Client: The target is glutaredoxin from an Acidobacteriota bacterium: MSSELKQQVEDLIVNNPVHVFMKGTPEWPQCGFSKATCDALRSIDVQFTATNVLEDLDDYRATLLDVAAWPTIPQVFIGGDFVGGCDIVLEMLRNGELEEKIGALTEE

The starting antibody Fv is: VH: EVQLQESGPSLVKPSQTLSLTCSVTGDFIDDDIWSWIRKFPGNKLEYMGYIDDDGYTFYHPSLKSRISITRDTSKNQYYLQLNSVTTEDTATYYCARRGDDYWGQGTSVTVSS VL: DIVLTQSPATLSVTPGDSVSLSCRASQSVSTILHWYQQKSHESPRLLIKYADELDSGIPSRFSGSGSGTDFTLSINSVETEDFGMYFCQQSRGAVPTFGGGTKLEIK

Backbone model:
């Protein structure tokens, strides 16, 4: 695990209102979990940024496990908070918590 | 239809390594997350860990020093190794997809001298 | 680890009764809580996922409710095939955990 990568990951989380660490890109997802996560965010018109962890998969996994204590990809961060992976985000869409979390970003 | 079947020894001596196999049909083990779960006498369930679609493993922190989960995608099998077993590792061991929707029948393992 | 506490430990009922089983989490798990049934000598069977979503093929007499820390599994008009153990499980945390179970038995 690179300390340089950890800093980059922490910067992405802090500097982007909604950030997704995923396999592939939002335009070309490389796994069904990553695709479903992007689709969930798009279904409520959320603008988000993304990191393709396949560019350095082993180091991203180790770093994200350290930062978020979460072992799987994708990982979604909203307002600097780790929200969950694919299944949690899909459930948050179904139960209304995703829209609520996004809505909280515009409240200061 | 997804089916999982555990196999391995039913009796292991203390300090030895417990080795189990999960054989999967109806799905490909490199397409999902595959878990090991155990049930102790007295009905306590413990999630032990998993191997994902890329071969990445996650382990319960209390087992991390002793556990290894591996796979052979050509046989569509994944494996549990638990080192340095004690009588407290006596349990029924299950393999499961994602730890939730498809479970094997379970295999009973006794650790005894 | 997130601790799940199930109550009661044992629930004795007559077929046809309606019952509720409780699961309480040590911290919020949102709606990321699941219910399993396990009969003697069988593997666990998923009943309810995500607090209230009935799994495919599960009879409609089963239902779930709750969010956060307090969850309930309800069985409307218990049938003889329903006797056995019931476990809750959370997967909100990185380490999934199970409750200690409720035994549903014939009175």
């Amino acid at each position: 695990m690179s300390s340089e990568l950890k800093q980059q990951v922490e910067d992405l989380i802090v500097n982007n209102p909604v950030h997704v660490f995923m396999k592939g890109t939002p335009e070309w997802p490389q796994c069904g979990f990553s695709k479903a996560t992007c689709d969930a965010l798009r279904s409520i018109d959320v603008q988000f940024t993304a990191t393709n962890v396949l560019e350095d998969l082993d180091d991203y996994r180790a770093t994200l496990l350290d930062v978020a204590a979460w072992p799987t990809i994708p990982q979604v961060f909203i307002g600097g908070d780790f929200v969950g992976g694919c299944d949690i985000v899909l459930e948050m869409l179904r139960n209304g918590e995703l829209e609520e979390k996004i809505g909280a970003l515009t409240e200061e | 239809e997804v089916q999982l079947q555990e196999s391995g020894p039913s009796l292991v001596k203390p300090s030895q390594t417990l080795s189990l196999t999960c054989s999967v049909t109806g799905d490909f083990i490199d397409d999902d997350i595959w878990s090991w779960i155990r049930k102790f006498p007295g009905n306590k369930l413990e999630y032990m860990g998993y191997i994902d679609d890329d071969g990445y493993t996650f382990y319960h922190p209390s087992l991390k020093s002793r556990i290894s989960i591996t796979r052979d995608t050509s046989k569509n099998q994944y494996y549990l190794q638990l080192n340095s077993v004690t009588t407290e590792d006596t349990a029924t061991y299950y393999c499961a997809r994602r730890g939730d929707d498809y479970w094997g029948q379970g295999t009973s393992v006794t650790v005894s001298s | 680890d997130i601790v799940l506490t199930q109550s009661p430990a044992t629930l004795s009922v007559t077929p046809g009764d309606s019952v509720s089983l409780s699961c309480r989490a040590s911290q919020s798990v949102s709606t990321i809580l699941h219910w399993y049934q396990q009969k003697s000598h069988e593997s666990p069977r998923l009943l309810i996922k995500y607090a209230d979503e009935l799994d495919s093929g599960i009879p409609s007499r089963f239902s779930g409710s709750g969010s956060g820390t307090d969850f309930t599994l309800s069985i409307n008009s218990v049938e003889t095939e329903d006797f056995g153990m019931y476990f809750c499980q959370q997967s909100r945390g990185a380490v999934p955990t199970f409750g200690g179970g409720t035994k549903l038995e014939i009175k």

Consultant: All structures and binding effects here are model predictions, so experiments might show something different.

Client: Numbering each chain sequentially, with H: for heavy, L: for light and no prefix for the target, what does H:Asp52Met + L:Ser30Leu do?

Consultant: The pair is predicted to be very harmful. It removes a salt bridge to Arg61 and a hydrogen bond to Glu97, respectively. No reliable pose emerges, so the new contacts and each edit's share are unknown.

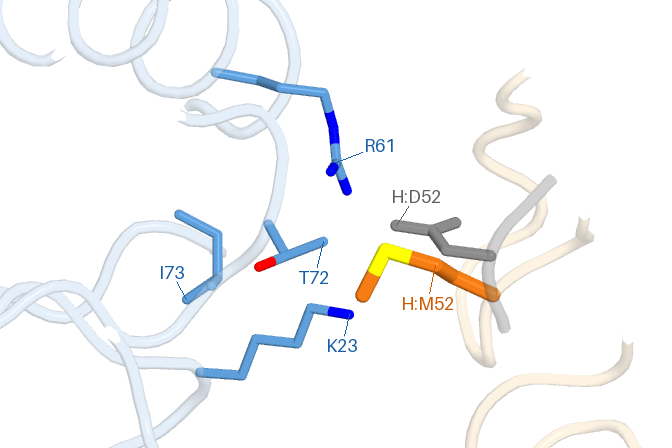
H:Asp52Met is shown with Lys23, Arg61, Thr72 and Ile73, the old side chain gray, the new orange and the target's residues blue. Each close-up shows one of several predicted models, with close polar atoms joined by dashes; some don't hold up in repeat predictions, and the text doesn't count them.

Client: What about L:Tyr50Trp + L:Ala94Phe?

Consultant: This design is expected to be a weaker binder than the start. L:Trp50 keeps the Glu91 and Arg94 contacts and adds Asp87, while L:Phe94 extends beyond Trp70 to Leu65, Ala69 and Pro71. However, L:Ile32 loses Glu91, so the larger rings may disturb the surrounding fit.

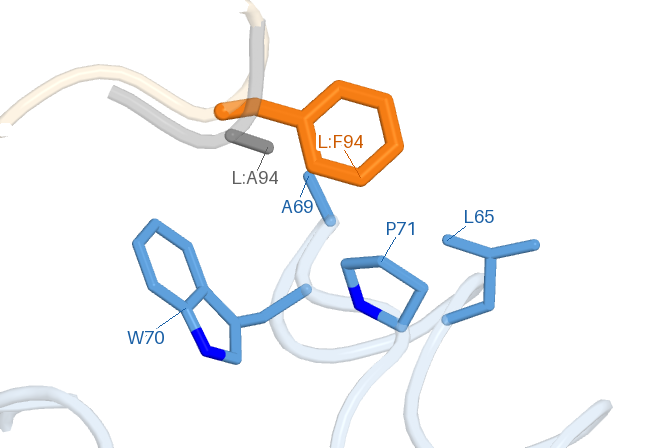
L:Ala94Phe is shown with target Leu65, Ala69, Trp70 and Pro71.

Client: And H:Asp54Asn + L:Ile32Val + L:Arg92Lys?

Consultant: That is computed to be highly unfavorable, with no dependable pose. The edits look conservative, but asparagine lacks the charge that pairs H:Asp54 with Lys23 and Arg61. The other two alter side chains resting against Ile88, so the cause is not isolated.

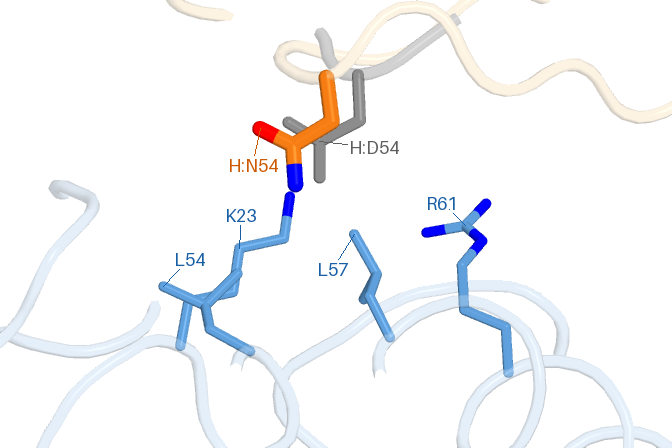
H:Asp54Asn appears with target Lys23, Leu54, Leu57 and Arg61.

Client: How does H:Asp52Glu + H:Asp54Ser + H:Phe58Pro fare?

Consultant: It is expected to be a much weaker binder, and its placement is uncertain. Serine cannot form the salt bridges of H:Asp54, and proline, replacing a ring against Pro71, may distort CDR-H2.

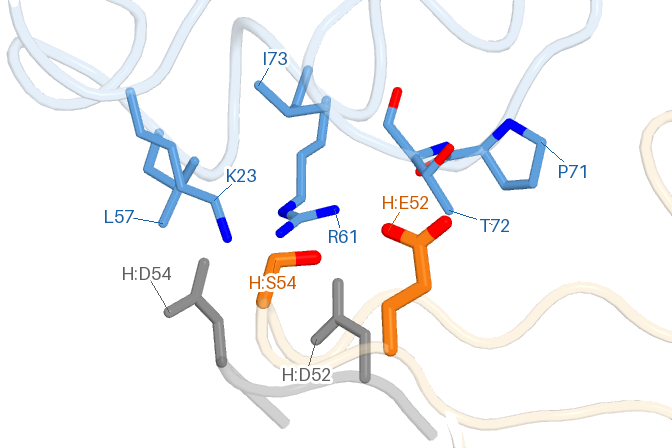
H:Asp52Glu + H:Asp54Ser is overlaid on the earlier pose, near target Lys23, Arg61 and Thr72.

Client: What happens with L:Tyr50Val + L:Asp52Ser?

Consultant: These edits are predicted to be very harmful. In the start, L:Tyr50 lies against Glu91 and makes a backbone hydrogen bond with Arg94, which also pairs with L:Asp52. No convincing complex forms, perhaps because both ring and charge are gone.

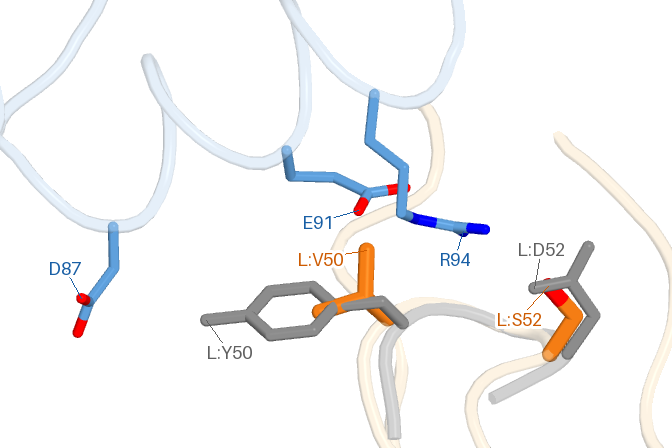
L:Tyr50Val + L:Asp52Ser is overlaid on the earlier pose, near target Asp87, Glu91 and Arg94.

Client: And H:Asp54Tyr + L:Thr31His?

Consultant: The combination is computed to be strongly unfavorable. Bulky rings replace the acid bridging Lys23 and Arg61 and the threonine that hydrogen-bonds to Glu91 and Asn95. Where they would sit is unresolved.

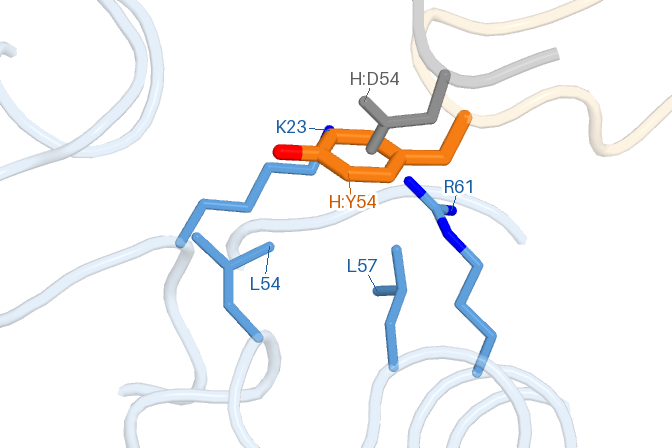
H:Asp54Tyr is drawn with target Lys23, Leu54, Leu57 and Arg61.

Client: What of H:Asp52Trp + L:Gly93Arg?

Consultant: This is expected to be a far weaker binder, with no trustworthy pose. H:Asp52 pairs with Arg61 and L:Gly93 only grazes Trp70; such large replacements may not fit. The start remains the running best.

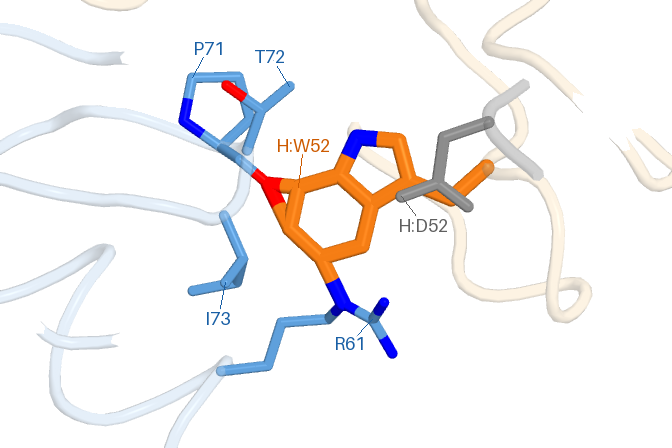
H:Asp52Trp is shown with target Arg61, Pro71, Thr72 and Ile73.

Client: What does H:Phe58Val do alone?

Consultant: It is predicted to be helpful and gives the new running best. Valine keeps the Pro71 contact, while H:Asp53 gains Phe33 and L:Ala94 gains Pro71. A smaller hydrophobic side chain may let both chains settle closer to the target.

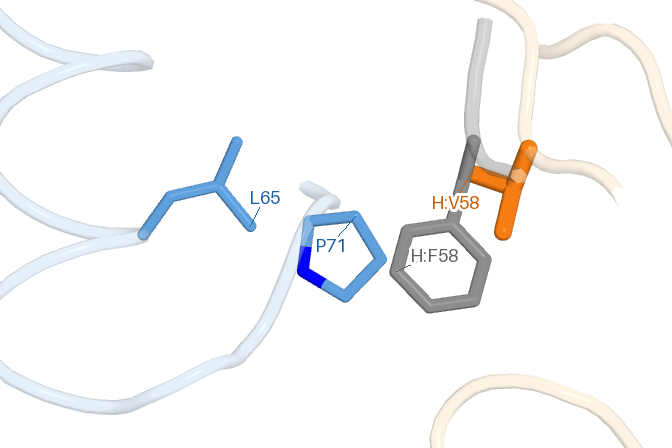
H:Phe58Val appears with target Leu65 and Pro71.

Client: On that background, how is L:Tyr50Phe + L:Asp52Gln?

Consultant: It is computed to be unfavorable. L:Phe50 still meets Glu91, but both positions lose their bonds to Arg94. Although L:Glu53 now touches Arg94, the hydrogen bonds from L:Ser30 and L:Thr31 disappear too, suggesting that the light chain's polar contacts depend on one another.

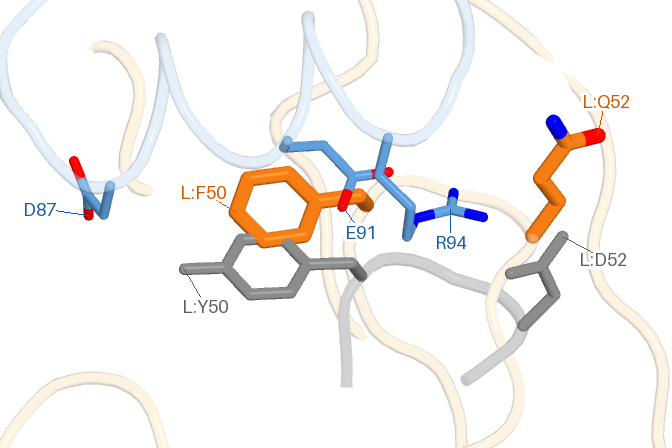
L:Tyr50Phe + L:Asp52Gln is shown with target Asp87, Glu91 and Arg94.

Client: And L:Tyr50Met + L:Asp52Tyr?

Consultant: That pair is predicted to be very harmful, leaving no reliable pose. Again the ring against Glu91 and the acid facing Arg94 go together, so either loss could be responsible.

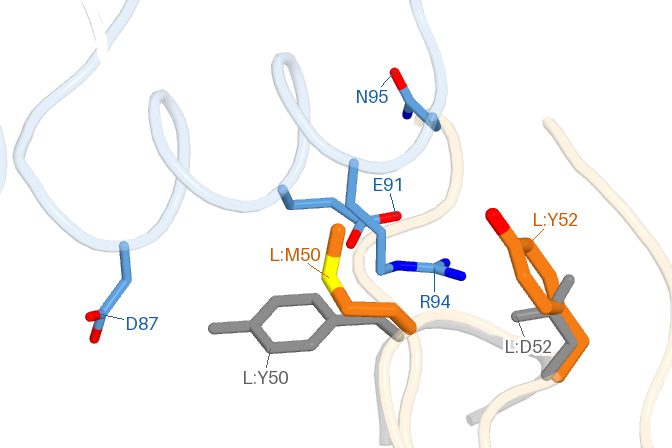
L:Tyr50Met + L:Asp52Tyr is overlaid on the earlier pose, near target Glu91, Arg94 and Asn95.

Client: What about H:Ile33Tyr + L:Ala94Pro?

Consultant: This design is expected to be a stronger binder, and both edits carry forward. H:Tyr33 keeps Phe33 and also reaches Thr72. L:Pro94 holds the same Trp70 and Pro71 contacts as alanine and may stiffen CDR-L3. Either could supply the gain.

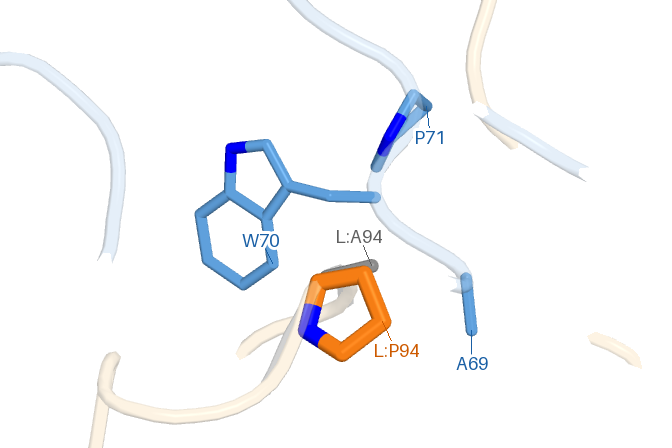
L:Ala94Pro is drawn with target Ala69, Trp70 and Pro71.

Client: How does H:Tyr33Met + L:Arg92Ile compare?

Consultant: It is predicted to be harmless but no improvement, so the running best stays. Methionine covers Phe33 and Thr72, suggesting that a ring is optional there. L:Ile92 only brushes Trp70 and Ile88, where arginine rests firmly against Ile88, and H:Tyr50 loses Thr72.

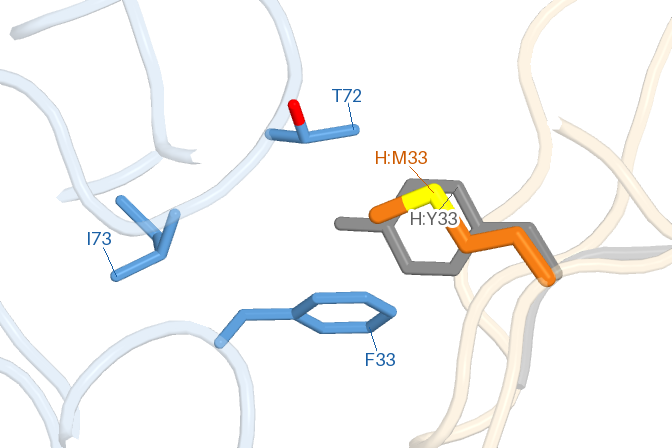
H:Tyr33Met appears with target Phe33, Thr72 and Ile73.

Client: And H:Asp52Val + L:Ile32Met + L:Gly93Ser?

Consultant: Together they are computed to be favorable and join the running best. L:Met32 reaches Ile88 as well as Glu91, L:Thr31 gains packing against Glu91, and L:Ser93, like glycine, skims Trp70. H:Val52 hardly meets Thr72, which H:Tyr50 loses, and gives up the Arg61 salt bridge. That bridge is evidently dispensable here, though no single edit can take the credit.

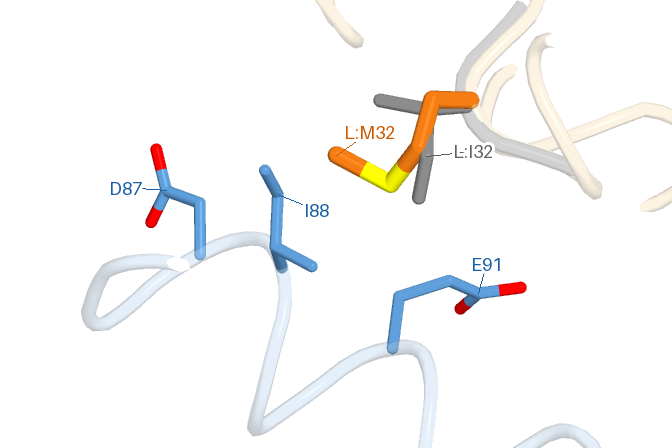
L:Ile32Met is shown with target Asp87, Ile88 and Glu91.

Client: What does L:Asp55Glu do?

Consultant: It is computed to be neutral and is not kept. Neither acid makes lasting contact with the target, and new packing between H:Asp54 and Lys23 brings no clear benefit.

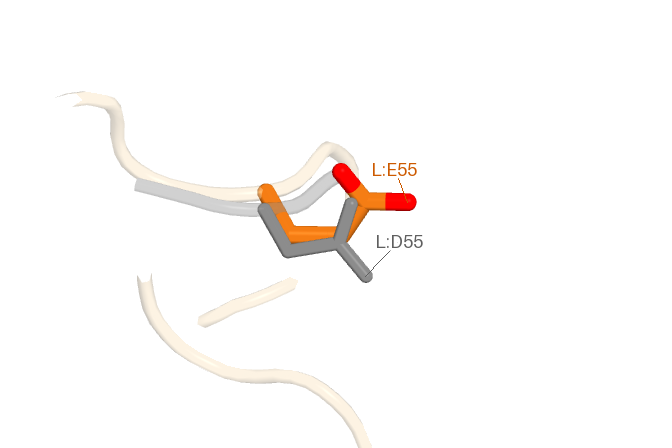
L:Asp55Glu is shown with no target residue near enough to draw.

Client: How about H:Thr57Ala + L:Arg92Gln?

Consultant: The pair is predicted to be helpful and carries forward. Neither residue at H:57 steadily touches the target, and L:Gln92 trades packing against Ile88 for glancing contact with it and Trp70. H:Asp54 gains packing against Lys23, while H:Tyr56 loses Pro71. These contacts do not explain the gain.

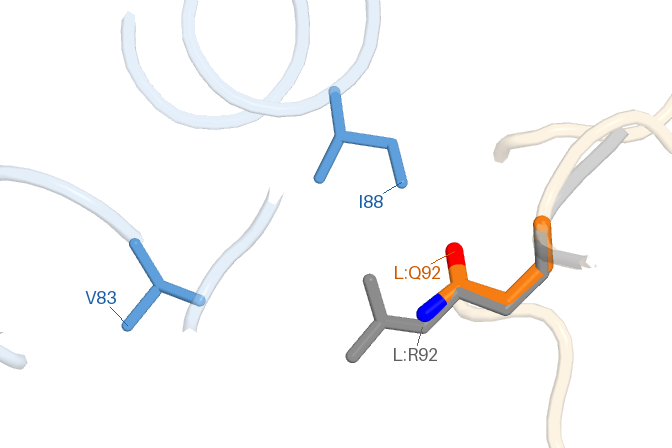
L:Arg92Gln appears with target Val83 and Ile88.

Client: And H:Asp54Met + L:Thr31Arg?

Consultant: That is expected to be a much weaker binder, with no settled pose. Methionine cannot form salt bridges with Lys23 and Arg61, and arginine may be too long to reproduce threonine's hydrogen bonds to Glu91 and Asn95.

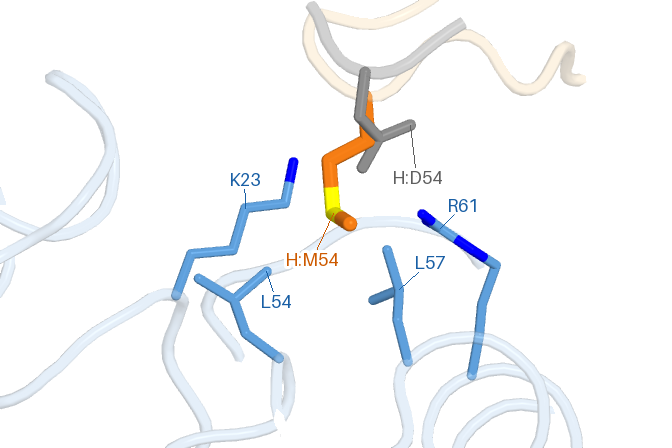
H:Asp54Met is overlaid on the earlier pose, near target Lys23, Leu57 and Arg61.

Client: What about H:Asp54Tyr by itself?

Consultant: It is predicted to be very harmful, and the complex cannot be placed reliably. This isolates H:Asp54, whose compact negative side chain probably anchors CDR-H2 at Lys23 and Arg61. That reading fits every design that replaces it.

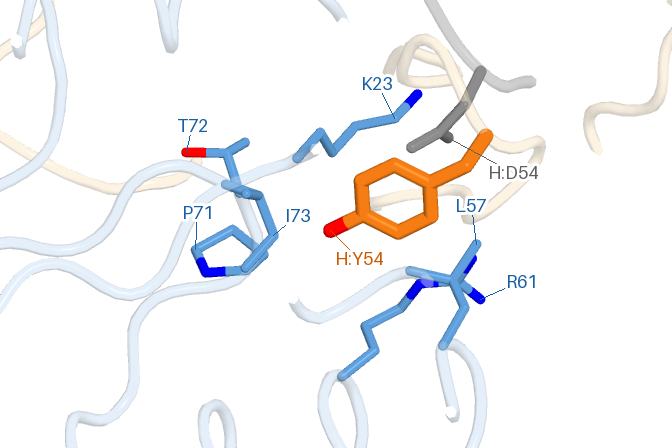
H:Asp54Tyr is drawn with target Lys23, Leu57, Arg61 and Thr72.

Client: Which design is best overall?

Consultant: The one carrying H:Ile33Tyr + H:Asp52Val + H:Thr57Ala + H:Phe58Val + L:Ile32Met + L:Arg92Gln + L:Gly93Ser + L:Ala94Pro. It is expected to be a much stronger binder than the start, with a confidently modelled interface. Its sequence is: VH: EVQLQESGPSLVKPSQTLSLTCSVTGDFIDDDYWSWIRKFPGNKLEYMGYIVDDGYAVYHPSLKSRISITRDTSKNQYYLQLNSVTTEDTATYYCARRGDDYWGQGTSVTVSS VL: DIVLTQSPATLSVTPGDSVSLSCRASQSVSTMLHWYQQKSHESPRLLIKYADELDSGIPSRFSGSGSGTDFTLSINSVETEDFGMYFCQQSQSPVPTFGGGTKLEIK

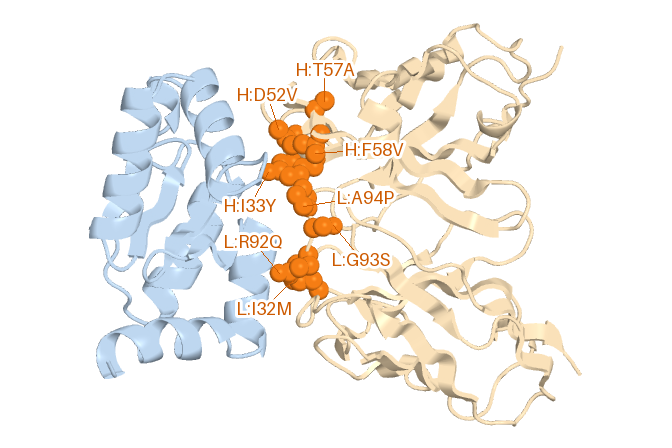
The whole complex shows the target in pale blue, the binder in pale orange and the edited side chains as orange spheres.

Client: What does this target want from a binder?

Consultant: The predictions favor acids facing its positive residues: above all H:Asp54 at Lys23 and Arg61, with H:Asp53 at Lys23, and L:Asp52 and L:Glu53 at Arg94. H:Arg98 pairs with Asp87, though no edit tests it.

For packing, they favor compact hydrophobic residues around Trp70 and Pro71, namely H:Val58 and L:Pro94, and tyrosine or methionine at H:33 over Phe33 and Thr72. Along the target's helical face, L:Met32 and L:Tyr50 cover Glu91, while small polar L:Ser30 and L:Thr31 supply hydrogen bonds.

They argue against replacing H:Asp54, or L:Tyr50 and L:Asp52 together. Bulky residues at H:52, L:31 and L:94 also look risky, although that evidence comes only from combined edits.